# Recognizing the helical face of a chemoreceptor zinc-binding domain

The surface covered by the binder is mostly helical, with a patch of loop beside it, and it mixes exposed hydrophobic side chains with lysines and arginines. It belongs to a chemoreceptor zinc-binding domain-containing protein from Sphingomonadaceae. The binder, a 94-residue miniprotein, meets it with a helix and the neighboring β-strands. All structures and binding outcomes here are computed, not measured.

Target sequence: MGLSHKQVAKGRDVSNVEMVEQINNAIGAHGSWKLKLRVAMSSGSSEIDPDRACRDDKCPFGRWIHGDAIDPVTKQGKPYQVVRRLHAEFHQTAANVLRHAISARRTEAEQLFTGEFAERSEKLVRALAKWKGELL

Starting binder: MDKKLKIKVELPGGSTLEIELEVSDDGSQILRLKLDDDDSTVKDIALNDKEEAIEIIDEVMEYVEQALEPKGDEDLAVKVRDKLQSMKDLVKSQ

The predicted pose of the binder on its target:
Amino acid sequence: MGLSHKQVAKGRDVSNVEMVEQINNAIGAHGSWKLKLRVAMSSGSSEIDPDRACRDDKCPFGRWIHGDAIDPVTKQGKPYQVVRRLHAEFHQTAANVLRHAISARRTEAEQLFTGEFAERSEKLVRALAKWKGELL
Amino acid sequence: MDKKLKIKVELPGGSTLEIELEVSDDGSQILRLKLDDDDSTVKDIALNDKEEAIEIIDEVMEYVEQALEPKGDEDLAVKVRDKLQSMKDLVKSQ
């Protein structure tokens, strides 16, 4: 069992590769939400349910960050906890933009999109980048 | 004659993006966008507003560039950017 501590250190390198990949995908998926919201504002409709959009455990990153792939030591760390909170706040504001967009409140949707949503999006991306930098 | 520009791209993480611009001889235009990922799909959009079409194409360009950046697939990124720019140029020429 003594070599398992060194294997944990080696597993951290493998785990860091997975975590960096998940973080990179999350940054890209953040742009996917920007596109979805812009389309919804332009068309006034969306097939996306806002009540589902506000959930932080339904997207691929959300399933990963809430799942068992992340070891308990990482889940106790500040970077994980900050990202998990900001990701939840991102989904809440994204859902609010969407609700405005599909309810004929385009001006309100655009104001929220360029205001609070943009701010929460920037905070999430910065937190993801900081976490990735600590893993590299 | 009708003009049609289309690109479909498979992105890291398994999502697919398809965007098509069709411009008819009378100058009408349809922008069709499909983004298929695990949680949601954006389906076809008919846009008759030139400025909105350009905004959507720009947002697609930003999304694809961000999604491809970590993998460093510059050849694909250039191909996608060039096609999207061609779509914008076609919209502007109407």

Each candidate carries mutations in the binder and is compared with the reference, the best design up to that point. The starting binder is the first reference.

## 1. Ser40Glu and Ile56Tyr

Ser40, on the binder's fourth strand, hydrogen-bonds to target Lys36 and touches Ile48. Ile56, in its first helix, rests against target Arg38 and Val39.

Against the reference, this candidate is predicted to bind far more weakly, and it is dropped. No reliable bound arrangement emerges, so its contacts cannot be read. An aromatic ring may be too bulky for the space at position 56, although Glu40 could also be responsible.

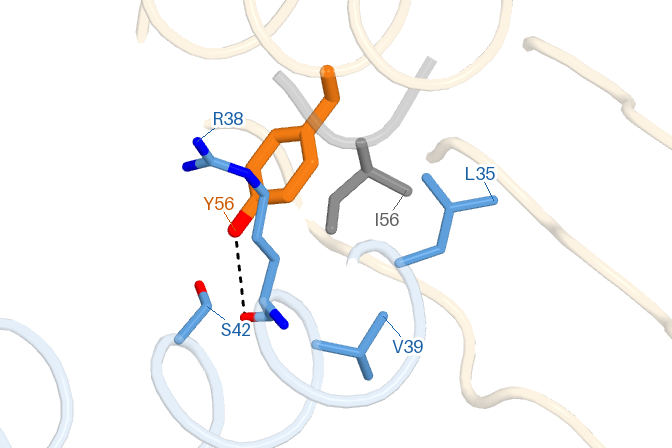
Ile56Tyr near target Leu35, Arg38, Val39 and Ser42, with the old side chain gray, the new one orange and target residues blue. The close-ups each come from a single predicted structure, whose polar contacts are dashed; the description keeps to bonds found in a majority of the models.

## 2. Asp38Phe and Val60Tyr

The binder's loop residue Asp38 lies against target Pro60, and its helix residue Val60 against target Leu35.

For binding the target, the pair is expected to make the binder inferior, and the reference stays. Phe38 reaches target Cys59 as well as Pro60. Tyr60 still meets target Leu35, but binder Leu33 loses its contact there, which suggests that the large ring crowds out a neighbor.

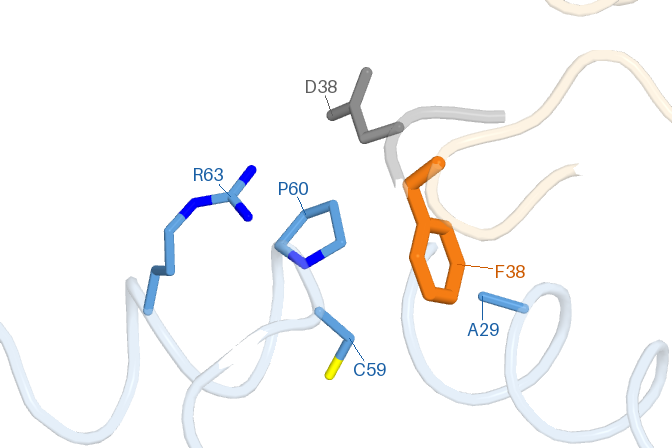
Asp38Phe beside target Ala29, Cys59, Pro60 and Arg63.

## 3. Ser40Gly, Ile56Val and Tyr63Phe

Binder Ser40 contacts target Lys36 and Ile48, and Ile56 contacts target Arg38 and Val39. Tyr63, further along the binder helix, covers target Gly31 and Ser32.

With these mutations, predicted affinity decreases, and the set is discarded. Phe63 covers the same residues as the tyrosine. Gly40 gives up the hydrogen bond, however, and Val56 only grazes target Leu35 and Arg38. Shortening two side chains at once probably leaves the interface underfilled.

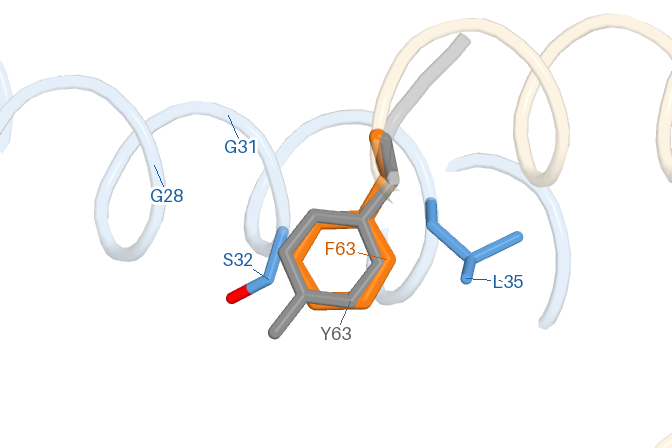
Tyr63Phe with target Gly28, Gly31, Ser32 and Leu35.

## 4. Lys43Glu and Lys71Arg

Lys43, on the binder's fourth strand, leans on target Glu47. Lys71, in the binder helix, has no lasting partner.

Candidate and reference are predicted to bind about equally, so the reference stands. Neither new side chain holds a steady target contact. Since even a charge reversal is tolerated, the contact with target Glu47 appears to be worth little.

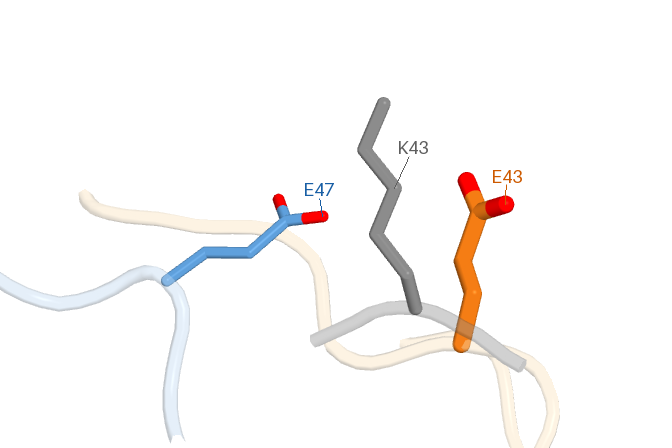
Lys43Glu and target Glu47.

## 5. Leu35Glu and Tyr63Lys

Leu35, on the binder's third strand, brushes target Ser32 and Lys36. Binder Tyr63 lies over target Gly31 and Ser32.

These mutations make the binder much inferior in modelled binding and are not kept. The complex has no dependable predicted structure. Glycine leaves a flat patch of helix backbone exposed, which a ring covers well. Putting charges in place of that ring and a nearby leucine plausibly makes the surface costly to bury.

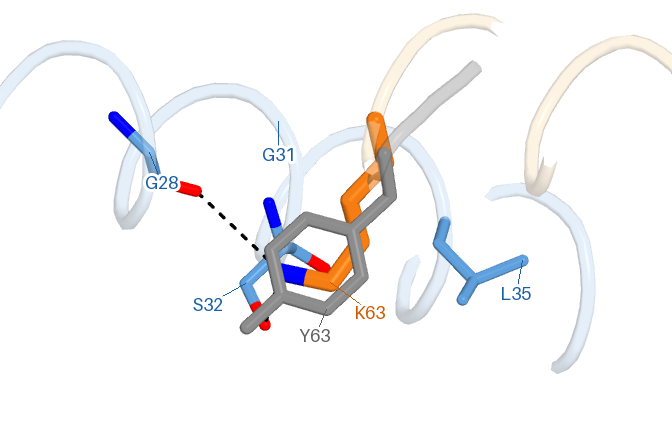
Tyr63Lys near target Gly28, Gly31, Ser32 and Leu35.

## 6. Lys43Thr and Val60Ala

Binder Lys43 touches target Glu47, while binder Val60 sits against target Leu35.

Computed affinity increases greatly, and this candidate becomes the reference. Thr43, a β-branched residue well suited to a strand, now meets target Val39, and Ala60 retains the contact with target Leu35. Binder Asp37 and Glu55 also settle against target Lys36 and Arg38, respectively. Smaller side chains may let the surfaces approach more closely, though the two contributions cannot be separated.

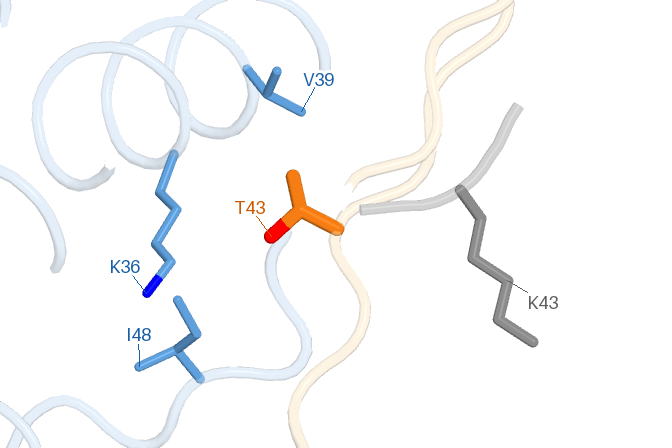
Lys43Thr with target Lys36, Val39 and Ile48, the old binder laid onto the new pose.

## 7. Glu52Asp, Glu55Leu and Tyr63Phe

All three sites are in the binder helix. Glu52 forms a salt bridge with target Arg106, Glu55 pairs with and lies along target Arg38, and Tyr63 now rests on target Ser32.

The candidate is predicted to bind more tightly than the reference and replaces it. Asp52 keeps the salt bridge and adds a hydrogen bond to target Ser42. Leu55 lies along target Arg38, whose aliphatic stem can accept a hydrophobic partner, and Phe63 spans target Gly31, Ser32 and Leu35. The added contacts seem to outweigh the loss of the bridges from binder Glu55 and Glu59 to Arg38. Tyr63Phe was also part of the weaker candidate 3, so it cannot be credited alone.

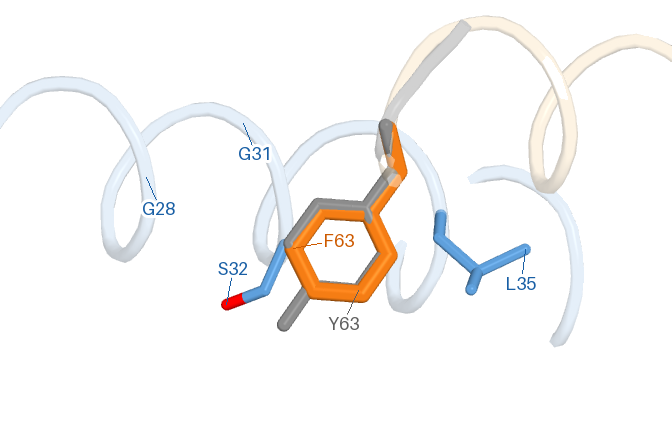
Tyr63Phe against target Gly28, Gly31, Ser32 and Leu35.

## 8. Ala60Ile and Phe63Pro

Binder Ala60 and Phe63 both touch target Leu35, and the ring extends over target Gly31 and Ser32.

In the prediction, this pair leaves the binder far inferior, and the reference is unchanged. Ile60 still meets target Leu35, but Pro63 retains only Gly31. Proline removes the ring and probably distorts the helix. Binder Leu33 also loses target Leu35, as it did with Tyr60, again suggesting crowding at position 60.

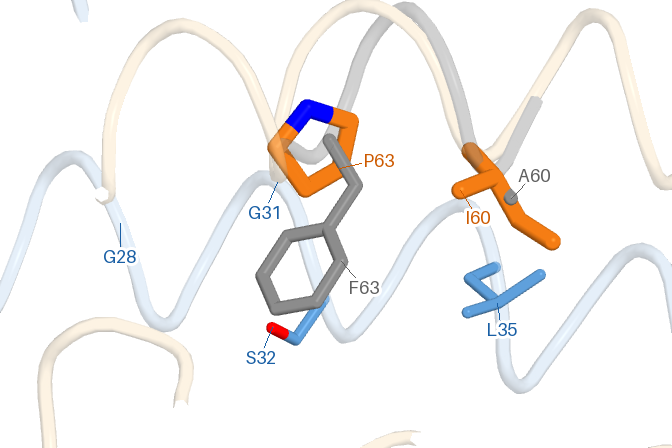
Phe63Pro and Ala60Ile beside target Gly28, Gly31, Ser32 and Leu35.

## 9. Thr43Lys and Gln66Met

Binder Thr43 contacts target Val39. Gln66, in the binder helix, just reaches target Ile27 and Gly31.

Predicted affinity roughly holds, and the mutations are not adopted. Met66 nestles against target Ile27, His30 and Val125, while Lys43 leaves Val39 and merely skims Glu47. A gain at one site may offset a loss at the other, or both effects may be small.

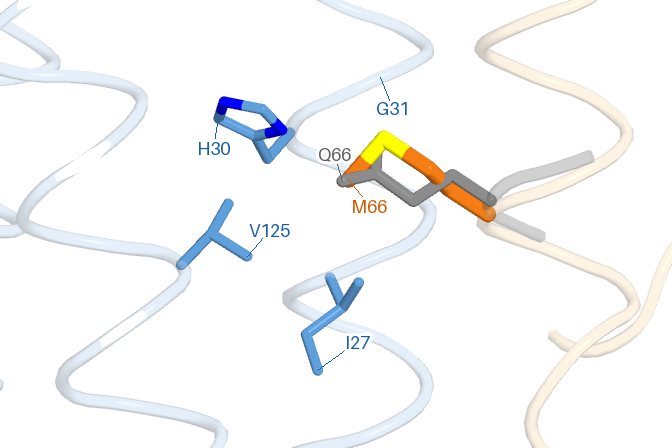
Gln66Met with target Ile27, His30, Gly31 and Val125.

## 10. Leu33Tyr and Asp37Ile

On the binder's third strand, Leu33 touches target Leu35. Asp37 hydrogen-bonds to target Ser32 and forms a salt bridge with Lys36.

Relative to the reference, the candidate is expected to bind far more weakly, and it is set aside. Tyr33 reaches target Leu35 and Val39, but binder Thr43 loses Val39, and binder Asp39 leaves target Cys59 and Pro60. Ile37 scarcely meets target Ser32 and cannot replace either polar interaction. Lost charge pairing and a bulky ring are both plausible causes.

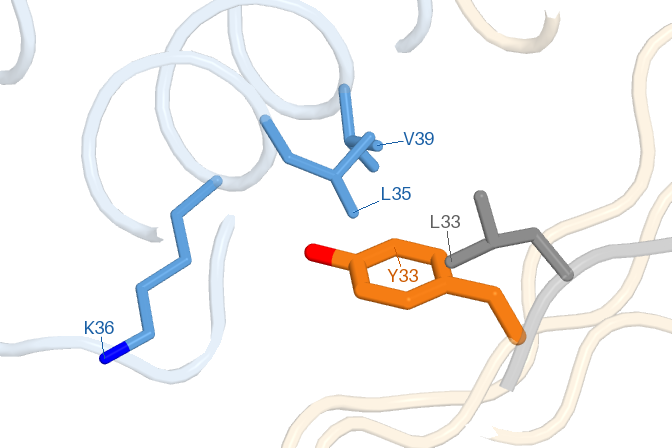
Leu33Tyr near target Leu35, Lys36 and Val39.

## 11. Leu35Phe and Asp39Gln

Binder Leu35 lies along target Lys36, and the binder's loop residue Asp39 sits against target Cys59 and Pro60.

As modelled, these changes make an inferior binder, and they are dropped. Phe35 keeps the lysine contact, whereas Gln39 leaves its old partners and only brushes target Trp33, Lys36 and Arg52. A short acidic side chain may suit this arginine-flanked loop better than a longer neutral one.

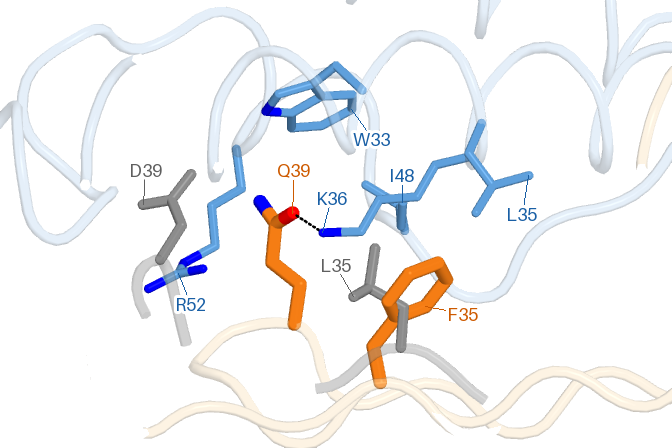
Asp39Gln and Leu35Phe with target Trp33, Leu35, Lys36, Ile48 and Arg52, the old binder laid onto the new pose.

## 12. Thr41Gln and Gln66Asp

Thr41, on the binder's fourth strand, has only marginal contact with target Lys36. The same is true of binder Gln66 with target Ile27 and Gly31.

Computed affinity increases, making this the new reference. Gln41 stays loosely placed near target Lys36, Ile48 and Arg52, while Asp66 rests on target Ile27. Elsewhere, binder Asp39 trades its contact with target Cys59 for a salt bridge to Arg63, and binder Pro70 and Lys71 meet target Ile27 and Asn24, respectively. The benefit may come from a slight reseating of the binder, since the new side chains themselves explain little.

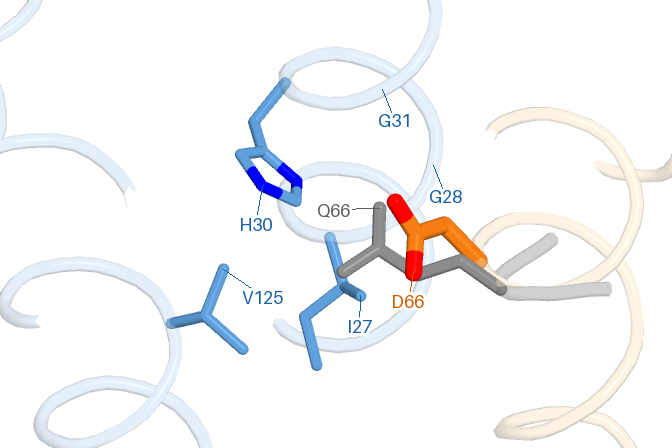
Gln66Asp beside target Ile27, Gly28, His30, Gly31 and Val125.

## 13. Ile56Val and Lys83Glu

Binder Ile56 contacts target Arg38 and Val39. Lys83, in the binder's second helix, has no steady contact with the target.

The candidate and the reference are predicted to bind much alike, and the reference is retained. Val56 keeps both partners, and Glu83 finds none. Valine thus seems adequate in this setting. The loss in candidate 3 may owe more to Ser40Gly, or to the different surrounding residues.

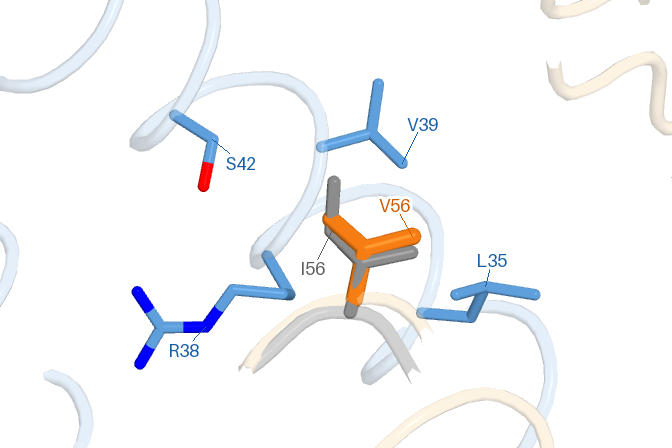
Ile56Val with target Leu35, Arg38, Val39 and Ser42.

## 14. Asp39Ala and Lys71His

Binder Asp39 now forms salt bridges with target Arg52 and Arg63 and touches Pro60. Binder Lys71 lies against target Asn24 and hydrogen-bonds to Asn25.

The pair is expected to leave the binder inferior to the reference and is not carried forward. Ala39 has no charge to offer the arginines and hardly reaches Pro60, while His71 only skims the asparagines. Polar contacts disappear at both sites, and either loss could account for the decline.

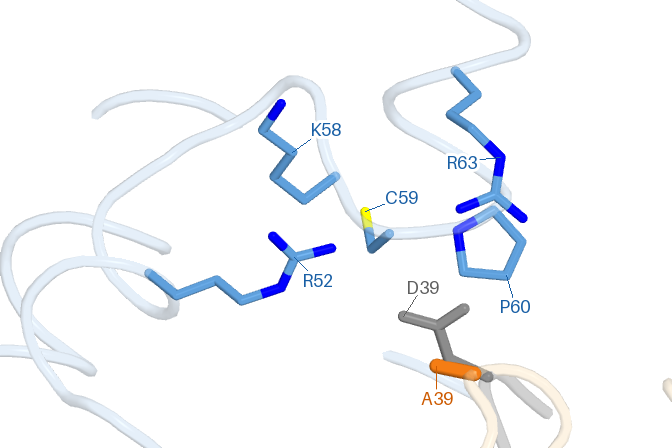
Asp39Ala near target Arg52, Lys58, Cys59, Pro60 and Arg63.

## 15. Leu17Tyr and Glu59Val

Leu17, on the binder's second strand, grazes target Leu35. Glu59, in the binder helix, lies among target Lys34, Leu35 and Arg38 and forms a salt bridge with Lys34.

Predicted affinity falls steeply, so the reference remains. Tyr17 makes only glancing contact. Val59 keeps the packing and adds target Phe113, but cannot pair with Lys34. The binder shifts, and its Asp37 and Asp39 lose their bridges to target Lys36 and Arg52, respectively. Extra hydrophobic contact apparently fails to compensate for the disturbed charge pairs.

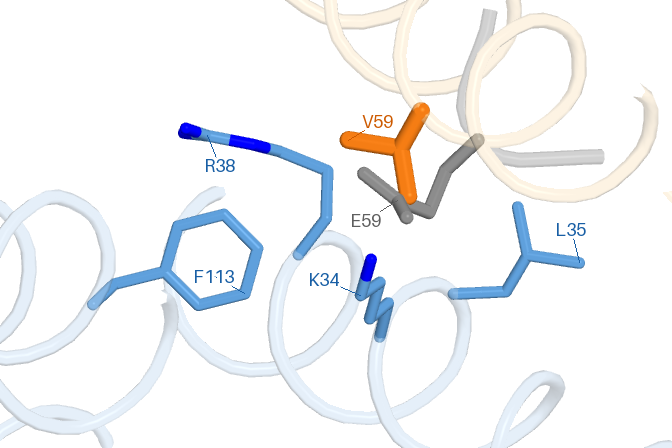
Glu59Val among target Lys34, Leu35, Arg38 and Phe113.

## 16. Gly13Ser, Glu59Thr and Lys71His

The binder's loop residue Gly13 just approaches target Asn25. Binder Glu59 pairs with target Lys34 and touches Leu35 and Arg38, while binder Lys71 engages target Asn24 and Asn25.

This candidate is predicted to bind more weakly than the reference and is not kept. Ser13 adds no firm contact, Thr59 loses the salt bridge and the Arg38 contact, and His71 loses the hydrogen bond. Binder Asp39 also parts from both target arginines. Together with candidate 15, this suggests that Glu59 helps to position the binder, although it is never mutated alone.

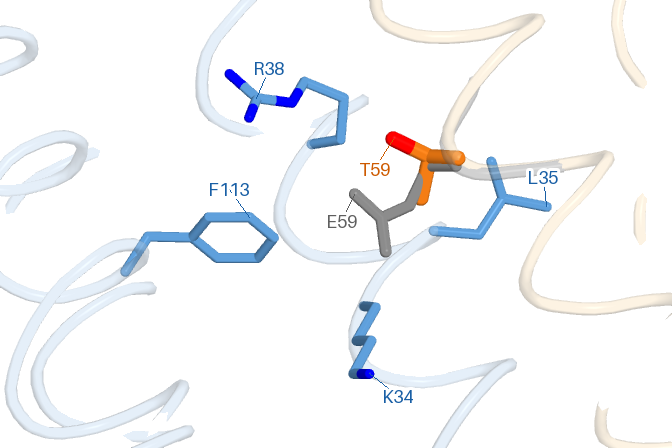
Glu59Thr with target Lys34, Leu35, Arg38 and Phe113.

## What the target asks of a binder

The best design overall is candidate 12, which carries Thr41Gln, Lys43Thr, Glu52Asp, Glu55Leu, Val60Ala, Tyr63Phe and Gln66Asp. It is predicted to bind far better than the starting binder, with a confidently modelled interface.

Final binder: MDKKLKIKVELPGGSTLEIELEVSDDGSQILRLKLDDDDSQVTDIALNDKEDAILIIDEAMEFVEDALEPKGDEDLAVKVRDKLQSMKDLVKSQ

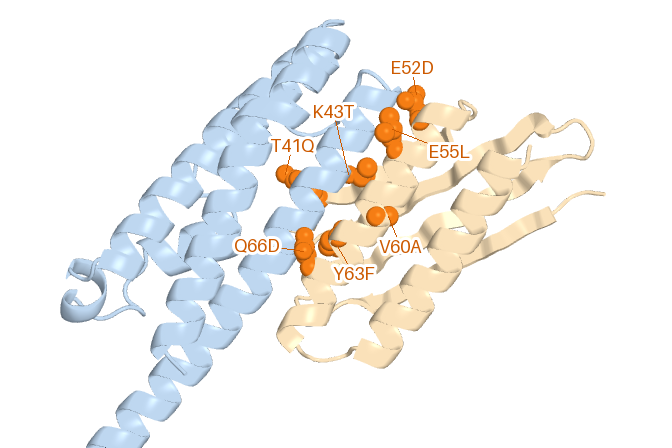
The whole final complex, with the target pale blue, the binder pale orange and side chains that differ from the start shown as orange spheres.

The predictions favor a closely fitted, largely hydrophobic center around target Leu35 and Val39. The binder supplies it with Leu33, Thr43, Ile45, isoleucine or valine at 56, and a small alanine at 60. An aromatic ring at binder position 63 covers target Gly31 and Ser32, and binder Leu55 follows the stem of target Arg38.

Around this center, the predictions favor acidic side chains facing the target's basic ones. Binder Asp37 pairs with target Lys36, Asp39 with Arg52 and Arg63, Asp52 with Arg106, and Glu59 and Glu62 with Lys34. At the end of the helix, binder Asp66, Pro70 and Lys71 cover target Asn24, Asn25 and Ile27.

The changes to avoid are added bulk at binder positions 33, 56 and 60, lysine or proline at 63, histidine at 71, and loss of the acid at 37, 39 or 59. Because every candidate combines mutations, these preferences are inferences from the overall pattern of predictions.